# Fitting a helical minibinder to a bacterial polyketide cyclase family protein

This site posed a familiar chemical problem: a hydrophobic patch with a largely acidic border. A binder approaching such a surface has to displace water from the nonpolar side chains without stranding the carboxylates next to them. The target was a bacterial protein of the polyketide cyclase/dehydrase and lipid transport family, and the starting point was a 64-residue minibinder. All structures and outcomes here were predicted computationally, and none was tested experimentally.

Target sequence: MSCYNSVIVPAAIDDVWNEIRNFHRLDWGRPFITSVKAVGGLPGDCVGAKRVLNGAFEETLLDLDDANYSMQYSIDDGPEPVSQSSVSNYLGQIQLLPVTSDNTTFAQWMSEYTADDPQLVADFCNPIYAALLEALRDHFTAA

Starting binder: QSALSEERKRRRLKRAARFYRRMRRRAGDGEIDEDDLEEMFRHFYHFFFGDDEEYEEEFKRRLR

Modelled complex:
């Protein structure tokens, strides 16, 4: 089962990437991300870095590819329906691609997982990812 | 921009209402534990609307 969401960010890809590439910094996710706790001592650009978002979503950085503007992570635990008892192998990926015609950025947020109730997980997660991508776009928009 | 902000808020409210009603029905059928429903909804709602307990109670009343 999978989730997919995308947005156009009105900024050049290197600017967007530099804003999101630190796993421990989600200033761009406000107002939806209200806290980020770095755990385990690794920096946010180091594979293995762990974070807790909003006191509830425990995640680990699995890959950071600066050359291709790709970040992959896992959800290790969270509230229902994304708890470790309800989902397994929950993998997320943010991928940026340049829109060369106007020097903007196509940002996509994807996930795949195995779950007891796969549609429930999608119904929960897709609106969240859509909101976070909206926040990313708004972060680069004069508002 | 105020009109766009209200439209976004209205869409989020509609999504929250549909999510809650679907899960409430499944809890009534015994498919979802009631404590799990409340946990899911709390985190879902808080994500979109923060910790406004008064607004959350108003929303629940509108679902009746």
């Amino acid at each position: 089962m999978s989730c997919y969401n995308s947005v156009i960010v009105p900024a050049a890809i290197d600017d967007v990437w530099n804003e999101i590439r630190n796993f421990h910094r989600l200033d761009w996710g406000r107002p939806f991300i209200t806290s980020v706790k770095a755990v385990g001592g690794l920096p946010g650009d180091c594979v293995g870095a762990k974070r807790v978002l909003n006191g509830a979503f425990e995640e680990t950085l699995l890959d950071l590819d600066d050359a291709n503007y790709s970040m992959q992570y896992s959800i290790d635990d969270g509230p229902e329906p994304v708890s470790q008892s309800s989902v397994s192998n929950y993998l997320g990926q943010i991928q940026l691609l340049p829109v060369t015609s106007d020097n903007t950025t196509f940002a996509q947020w994807m996930s795949e997982y195995t779950a007891d109730d796969p549609q429930l997980v999608a119904d929960f997660c897709n609106p969240i990812y859509a909101a976070l991508l909206e926040a990313l776009r708004d972060h680069f928009t004069a508002a | 921009q105020s009109a766009l902000s209200e439209e976004r808020k209205r869409r989020r409210l509609k999504r929250a209402a549909r999510f809650y009603r679907r899960m409430r029905r499944r809890a009534g059928d015994g498919e979802i534990d009631e404590d799990d429903l409340e946990e899911m909804f709390r985190h879902f709602y808080h994500f979109f609307f923060g910790d406004d307990e008064e607004y959350e109670e108003e929303f629940k009343r509108r679902l009746r």

The binder's first helix faced target Leu120 and Phe124 and placed arginines beside target Asp117, Asp123, Glu134 and Asp138. Its second helix ran from the target loop of Pro79, Glu80 and Pro81 toward target Phe32, Ile128 and Leu132. In each round, a script made one or more swaps in the working design, meaning the best one so far, and the variant was compared with it.

## The acidic border and the proline loop

Round 1 tried R26F, replacing a first-helix arginine that formed a salt bridge with target Asp117. With this swap, the binder was predicted to bind the target far less avidly, and Arg26 stayed. The variant had no reliable placement on the target, so I could only infer that a neutral ring was a poor substitute for a charge partner.

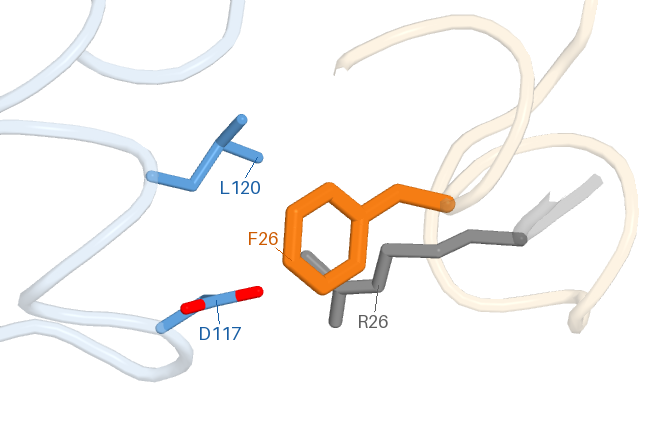
R26F near target Asp117 and Leu120, with the old side chain in gray, the new one in orange and target residues in blue. In every panel, a dashed line is a polar contact in that particular model; the text counts only contacts that most of the models share.

Round 2 made H43N on the second helix, where the histidine rested against target Pro79. For this binder, the swap helped predicted binding, and it entered the working design. Asn43 kept the proline contact, reached target Phe124 and formed a hydrogen bond to the backbone of target Glu80. The compact amide probably matched the loop's geometry better than the ring had. Elsewhere, binder Asp36 lost its like-charge contact with Glu80, and binder Arg15 took over from Arg12 in pairing with target Glu134.

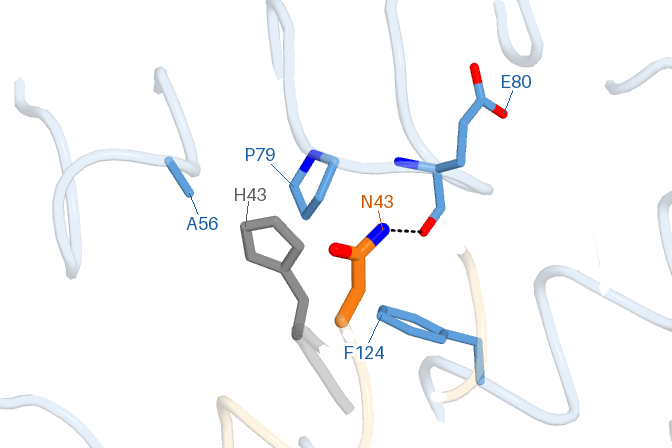
H43N with target Ala56, Pro79, Glu80 and Phe124.

## The hydrophobic centre

Round 3 tested F44V, at a binder phenylalanine lying against target Phe124 and Pro127. The way I read the prediction, this was a large loss for binding, and the swap was dropped. No dependable complex emerged. Valine is hydrophobic but short and branched near the backbone, so it probably could not cover the surface that the ring had.

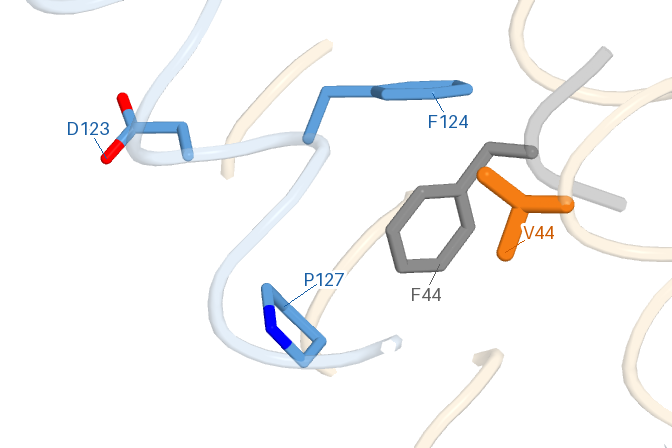
F44V beside target Asp123, Phe124 and Pro127.

Round 4 introduced M40W, where the binder's methionine touched target Glu80, Pro81 and Leu120. With tryptophan there, the binder was expected to bind less avidly, so Met40 remained. Trp40 gave up Glu80, added contacts with target Asp123 and Phe124, and hydrogen-bonded to the Leu120 backbone. However, binder Phe19 lost its contact with Phe124, and binder Arg11 its salt bridge to target Glu134. The bulky indole may have made its new contacts at the expense of the wider fit.

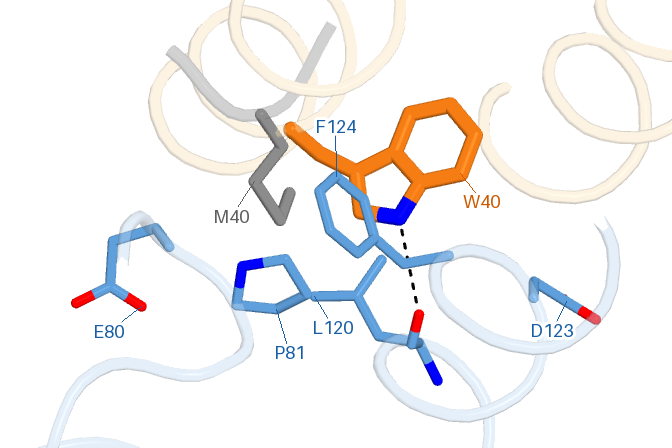
M40W among target Glu80, Pro81, Leu120, Asp123 and Phe124.

Round 5 combined M40F+F47H. Binder Met40 spanned the proline loop and target Leu120, while binder Phe47 nestled against target Phe32, Ile128 and Leu132. For this binder, the pair severely hindered predicted binding and was discarded. The placement was too uncertain to read contacts from. Putting a polar imidazole among nonpolar side chains was a plausible cost, as was a rigid ring at position 40, but the two could not be separated.

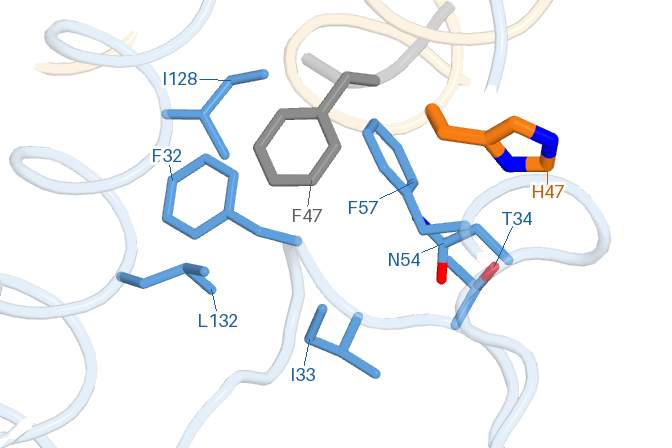
F47H with nearby target residues, including Phe32, Phe57, Ile128 and Leu132.

Round 6 tried F44H, again changing the binder ring that met target Phe124 and Pro127. As I saw it, this was a heavy loss for modelled binding, and Phe44 stayed. The variant could not be docked with any certainty. A flat ring alone apparently did not suffice, perhaps because histidine is smaller and harder to strip of water.

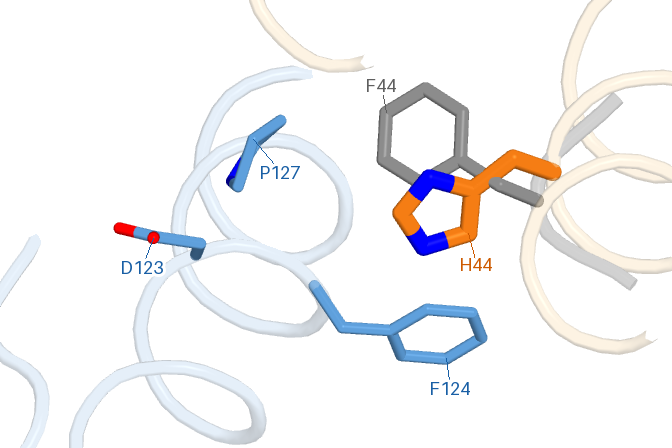
F44H, laid onto the earlier design's pose, with target Asp123, Phe124 and Pro127.

## The binder's connecting loop and the helices on either side

Round 7 made E31R in the binder's loop, where the glutamate had no persistent target contact. With this swap, the binder was predicted to bind more avidly, and Arg31 was carried forward. It had no persistent contact either, although binder Arg26 gained a contact with target Leu120 and a salt bridge to target Asp123. The charge reversal may have suited the acidic surface at a distance, but no direct interaction of Arg31 explained the gain.

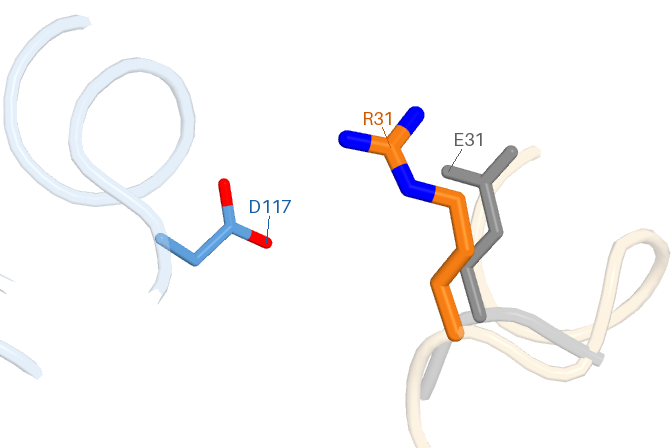
E31R shown with target Asp117.

Round 8 tested F44L at the binder's contact with target Phe124 and Pro127. For this binder, leucine greatly hindered computed binding and was rejected. Leu44 kept Phe124 but touched target Ile128 in place of Pro127, while binder Phe48 lost its own contact with Ile128. Aromatic faces often sit well against proline rings, and I suspected that leucine could not reproduce that fit.

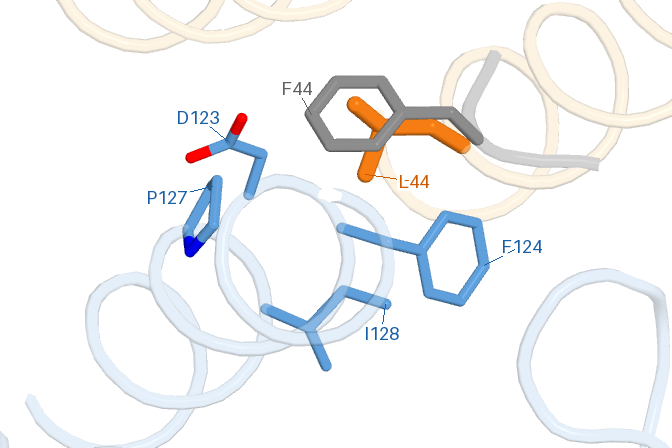
F44L with target Asp123, Phe124, Pro127 and Ile128.

Round 9 paired R8Q+R26F. Binder Arg8 had a salt bridge to target Asp138, and binder Arg26 now bridged to target Asp117 and Asp123 while leaning on Leu120. To my eye, the prediction was a major loss for binding, and both arginines stayed. There was no trustworthy bound arrangement to inspect. R26F had done similar damage alone, which made it the likelier cause.

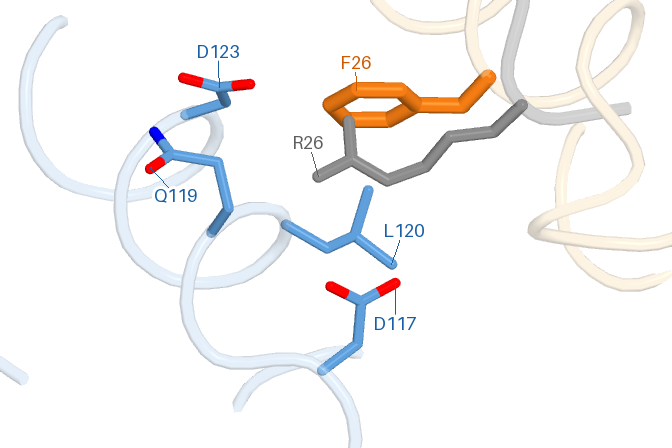
R26F beside target Asp117, Gln119, Leu120 and Asp123.

Round 10 made N43H, replacing the binder asparagine that touched target Pro79 and Phe124 and bonded to the Glu80 backbone. With histidine restored, the binder was expected to bind much less avidly, so Asn43 was retained. His43 held only the Pro79 contact. This agreed with round 2 and strengthened the inference that the amide's hydrogen bond and fit against Phe124 mattered.

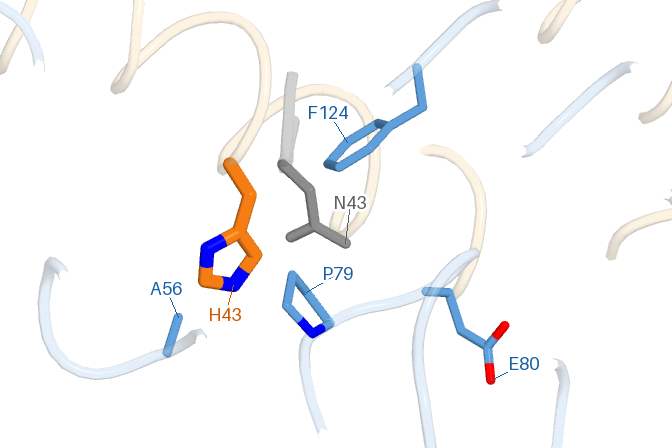
N43H near target Ala56, Pro79, Glu80 and Phe124.

Round 11 tried R26Y+F44L, changing the binder arginine at target Asp117, Asp123 and Leu120 along with the ring at target Phe124 and Pro127. For this binder, the combination strongly hindered predicted binding and was set aside. Tyr26 still touched Leu120 and hydrogen-bonded to Asp123, but the salt bridges were gone. Leu44 again exchanged Pro127 for target Ile128. Since F44L was already costly alone, tyrosine's share was unclear.

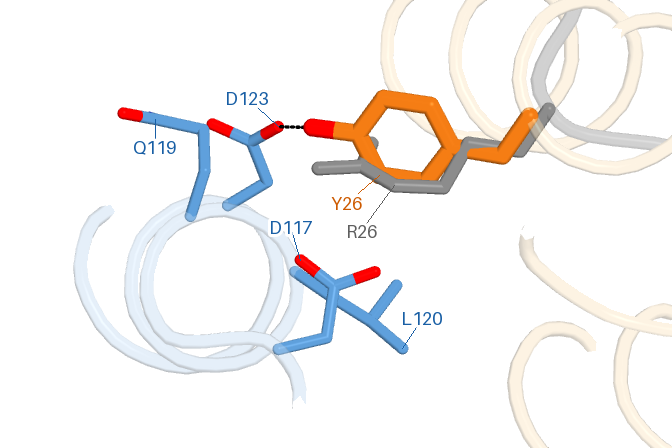
R26Y with target Asp117, Gln119, Leu120 and Asp123.

## Around target Leu120

Round 12 combined M23A+N43S. Binder Met23 lay against target Leu120, and binder Asn43 engaged the proline loop and target Phe124. The way I saw it, the pair was a large loss for predicted binding, and neither swap was kept. Ala23 only grazed Leu120, which binder Phe19 now reached, and Ser43 retained just target Pro79. Serine was probably too short for the backbone hydrogen bond, though the alanine may also have contributed.

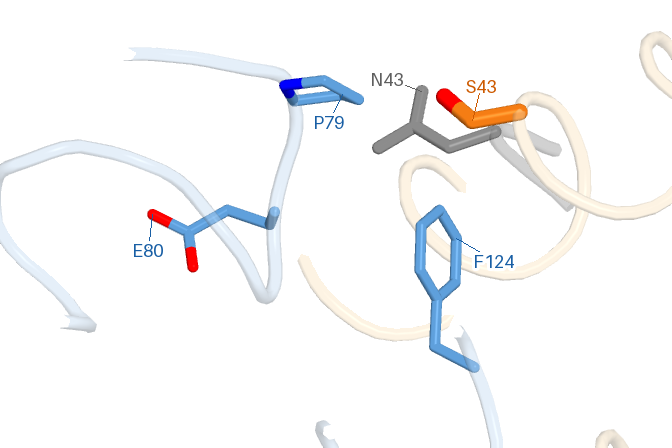
N43S beside target Pro79, Glu80 and Phe124.

Round 13 tested M23A+H46A, trimming the methionine on target Leu120 and a binder histidine with no lasting target contact. With both alanines, the modelled binder bound far less avidly, and the working design was unchanged. Ala23 scarcely reached Leu120, and Ala46 had no steady partner. As in round 12, binder Arg15 lost its salt bridge to target Glu134. That hinted at a shift of the first helix, but the contacts did not show which swap caused the loss.

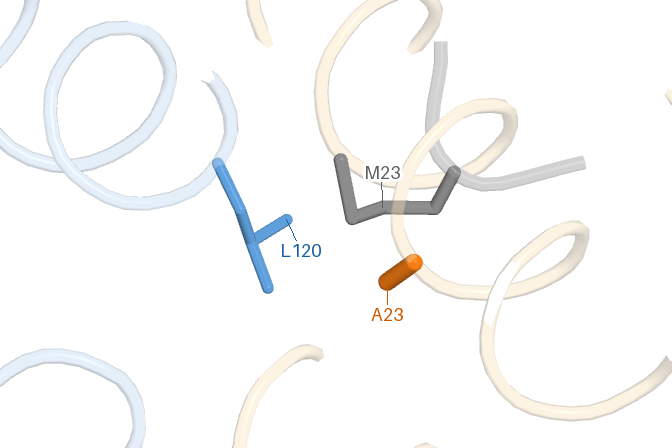
M23A next to target Leu120.

Round 14 made R12S+M40V. Binder Arg12 touched target Phe32, and binder Met40 touched target Glu80, Pro81 and Leu120. For this binder, the pair helped predicted binding, and both swaps joined the working design. Val40 kept the methionine's partners and added target Phe124. Ser12 merely brushed Phe32, while binder Arg8 settled against target Pro31 and Phe32, and binder Phe19 reached Leu120. The smaller side chains may have let the helices seat better, despite binder Arg26 losing its bridge to target Asp123. Neither swap could take the credit alone.

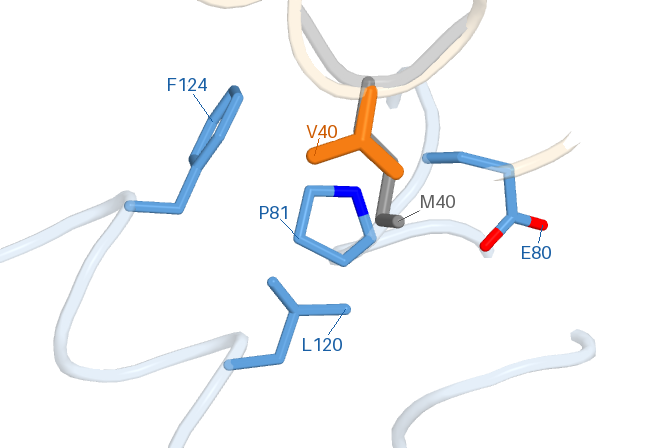
M40V among target Glu80, Pro81, Leu120 and Phe124.

## The amino-terminal end of the first helix

Round 15 tried S5T, at a binder serine without a stable target contact. By my reading, this was a non-event for predicted binding, and Ser5 stayed. Thr5 found no partner either, which probably explained why an extra methyl group mattered so little. The bridge from binder Arg26 to target Asp123 returned without evident benefit.

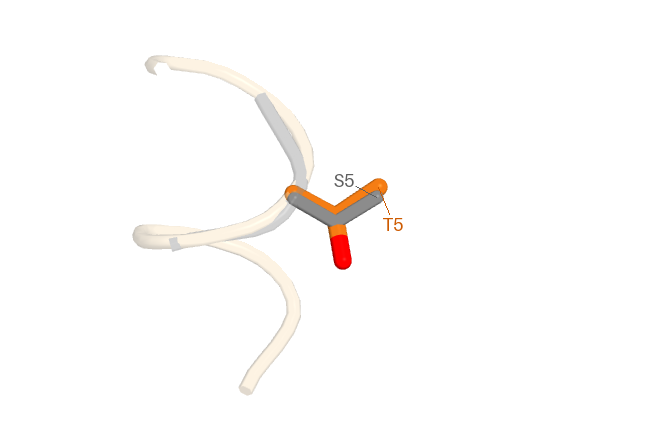
S5T on the binder, with no target residue close enough to be drawn.

Round 16 tested R8Q, where the binder's arginine lay along target Pro31 and Phe32 and paired with target Asp138. With glutamine, the binder was expected to bind about as before, and the swap was not adopted. Gln8 lost the salt bridge but kept both nonpolar contacts, and binder Leu4 reached Pro31. The charge pair seemed dispensable in this setting.

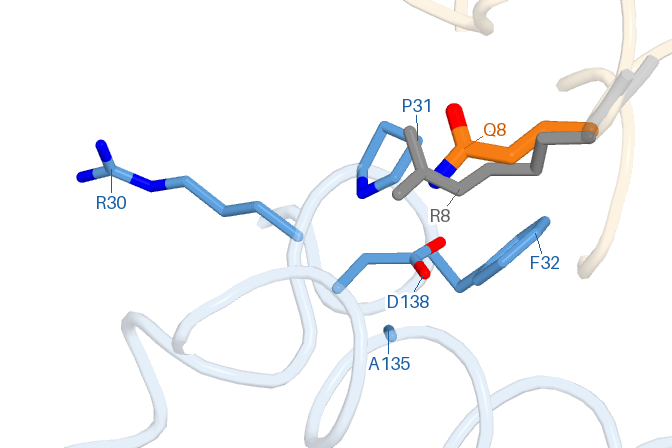
R8Q with target Arg30, Pro31, Phe32, Ala135 and Asp138.

## Along the target helix from Leu120 to Ile128

Round 17 made M23A alone, shortening the binder side chain that met target Leu120. For this binder, the swap was roughly binding-neutral in the prediction, and Met23 remained. Ala23 made only glancing contact, while binder Arg22 gained packing against target Asp123. Binder Phe19, Arg26 and Val40 may have covered Leu120 well enough. This cast suspicion on the partner swaps in rounds 12 and 13, although the working design had changed since then.

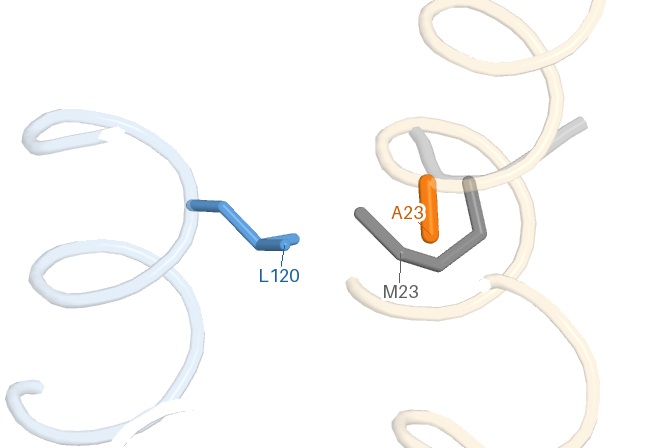
M23A shown against target Leu120.

Round 18 paired R24K+V40H. Binder Arg24 had no regular target partner, while binder Val40 touched target Glu80, Pro81, Leu120 and Phe124. As I read it, the pair made little difference to computed binding, and it was not carried forward. Lys24 stayed unengaged, His40 kept all of valine's partners except Phe124, and binder Arg31 gained a salt bridge to target Asp117. Position 40 apparently tolerated a modest polar ring, though offsetting effects were possible.

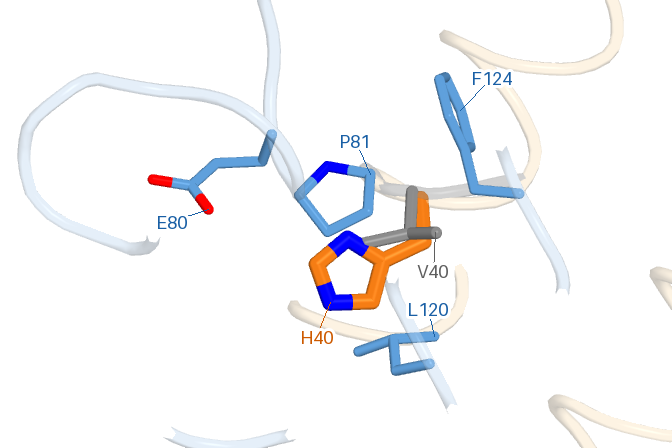
V40H beside target Glu80, Pro81, Leu120 and Phe124.

Round 19 tried F44L in the updated working design, where binder Phe44 still rested on target Phe124 and Pro127. With leucine, the binder was predicted to bind less avidly, and Phe44 was kept. Leu44 once more contacted Phe124 and target Ile128, and binder Phe48 once more lost Ile128. The penalty was smaller than in round 8, but the repeated pattern suggested the same mismatch in shape.

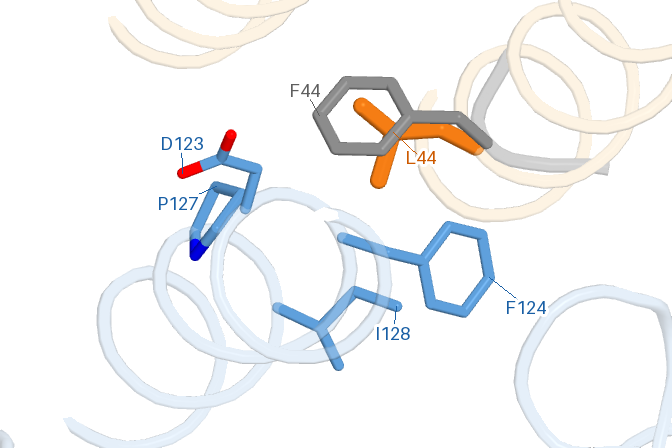
F44L near target Asp123, Phe124, Pro127 and Ile128.

## The interface as a whole

The best design came from round 14 and carried R12S+E31R+M40V+H43N. Its predicted binding was far better than that of the starting binder, and its interface was modelled with confidence.

Final binder: QSALSEERKRRSLKRAARFYRRMRRRAGDGRIDEDDLEEVFRNFYHFFFGDDEEYEEEFKRRLR

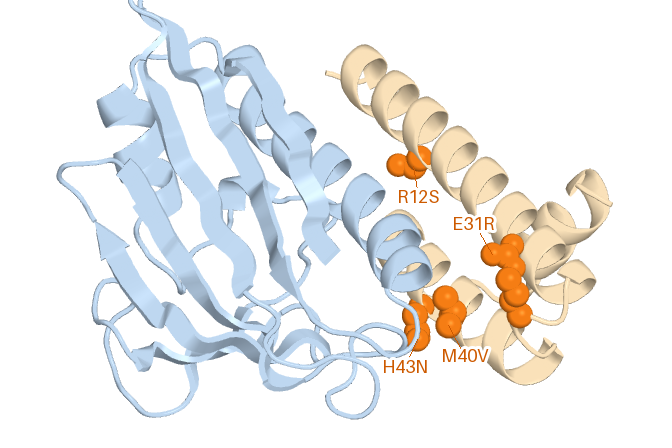
The whole final complex, with the target in pale blue, the binder in pale orange and side chains that differ from the start as orange spheres.

The predictions favored an aromatic centre, with binder Phe44, Phe47 and Phe48 covering target Phe32, Phe124, Pro127, Ile128, Ala131 and Leu132, and binder Phe19 alongside. The evidence was firmest at position 44, where phenylalanine beat valine, histidine and leucine. Phe47 was changed only in a pair, and the case for Phe19 and Phe48 rested on contacts alone.

At the target's proline loop, the predictions favored asparagine at binder position 43, probably for its backbone hydrogen bond. Position 40 accommodated a compact side chain, with valine and histidine each faring acceptably alongside another swap. Along the acidic border, arginine was preferred at binder position 26 and in the loop at 31, while binder Arg11, Arg15 and Arg22 supplied further salt bridges. Binder positions 5, 8 and 23 tolerated the single swaps tried in the best design.

The changes that the predictions argued against were a smaller or more polar residue at binder position 44, histidine at 43, tryptophan at 40 and phenylalanine in place of the charge at 26.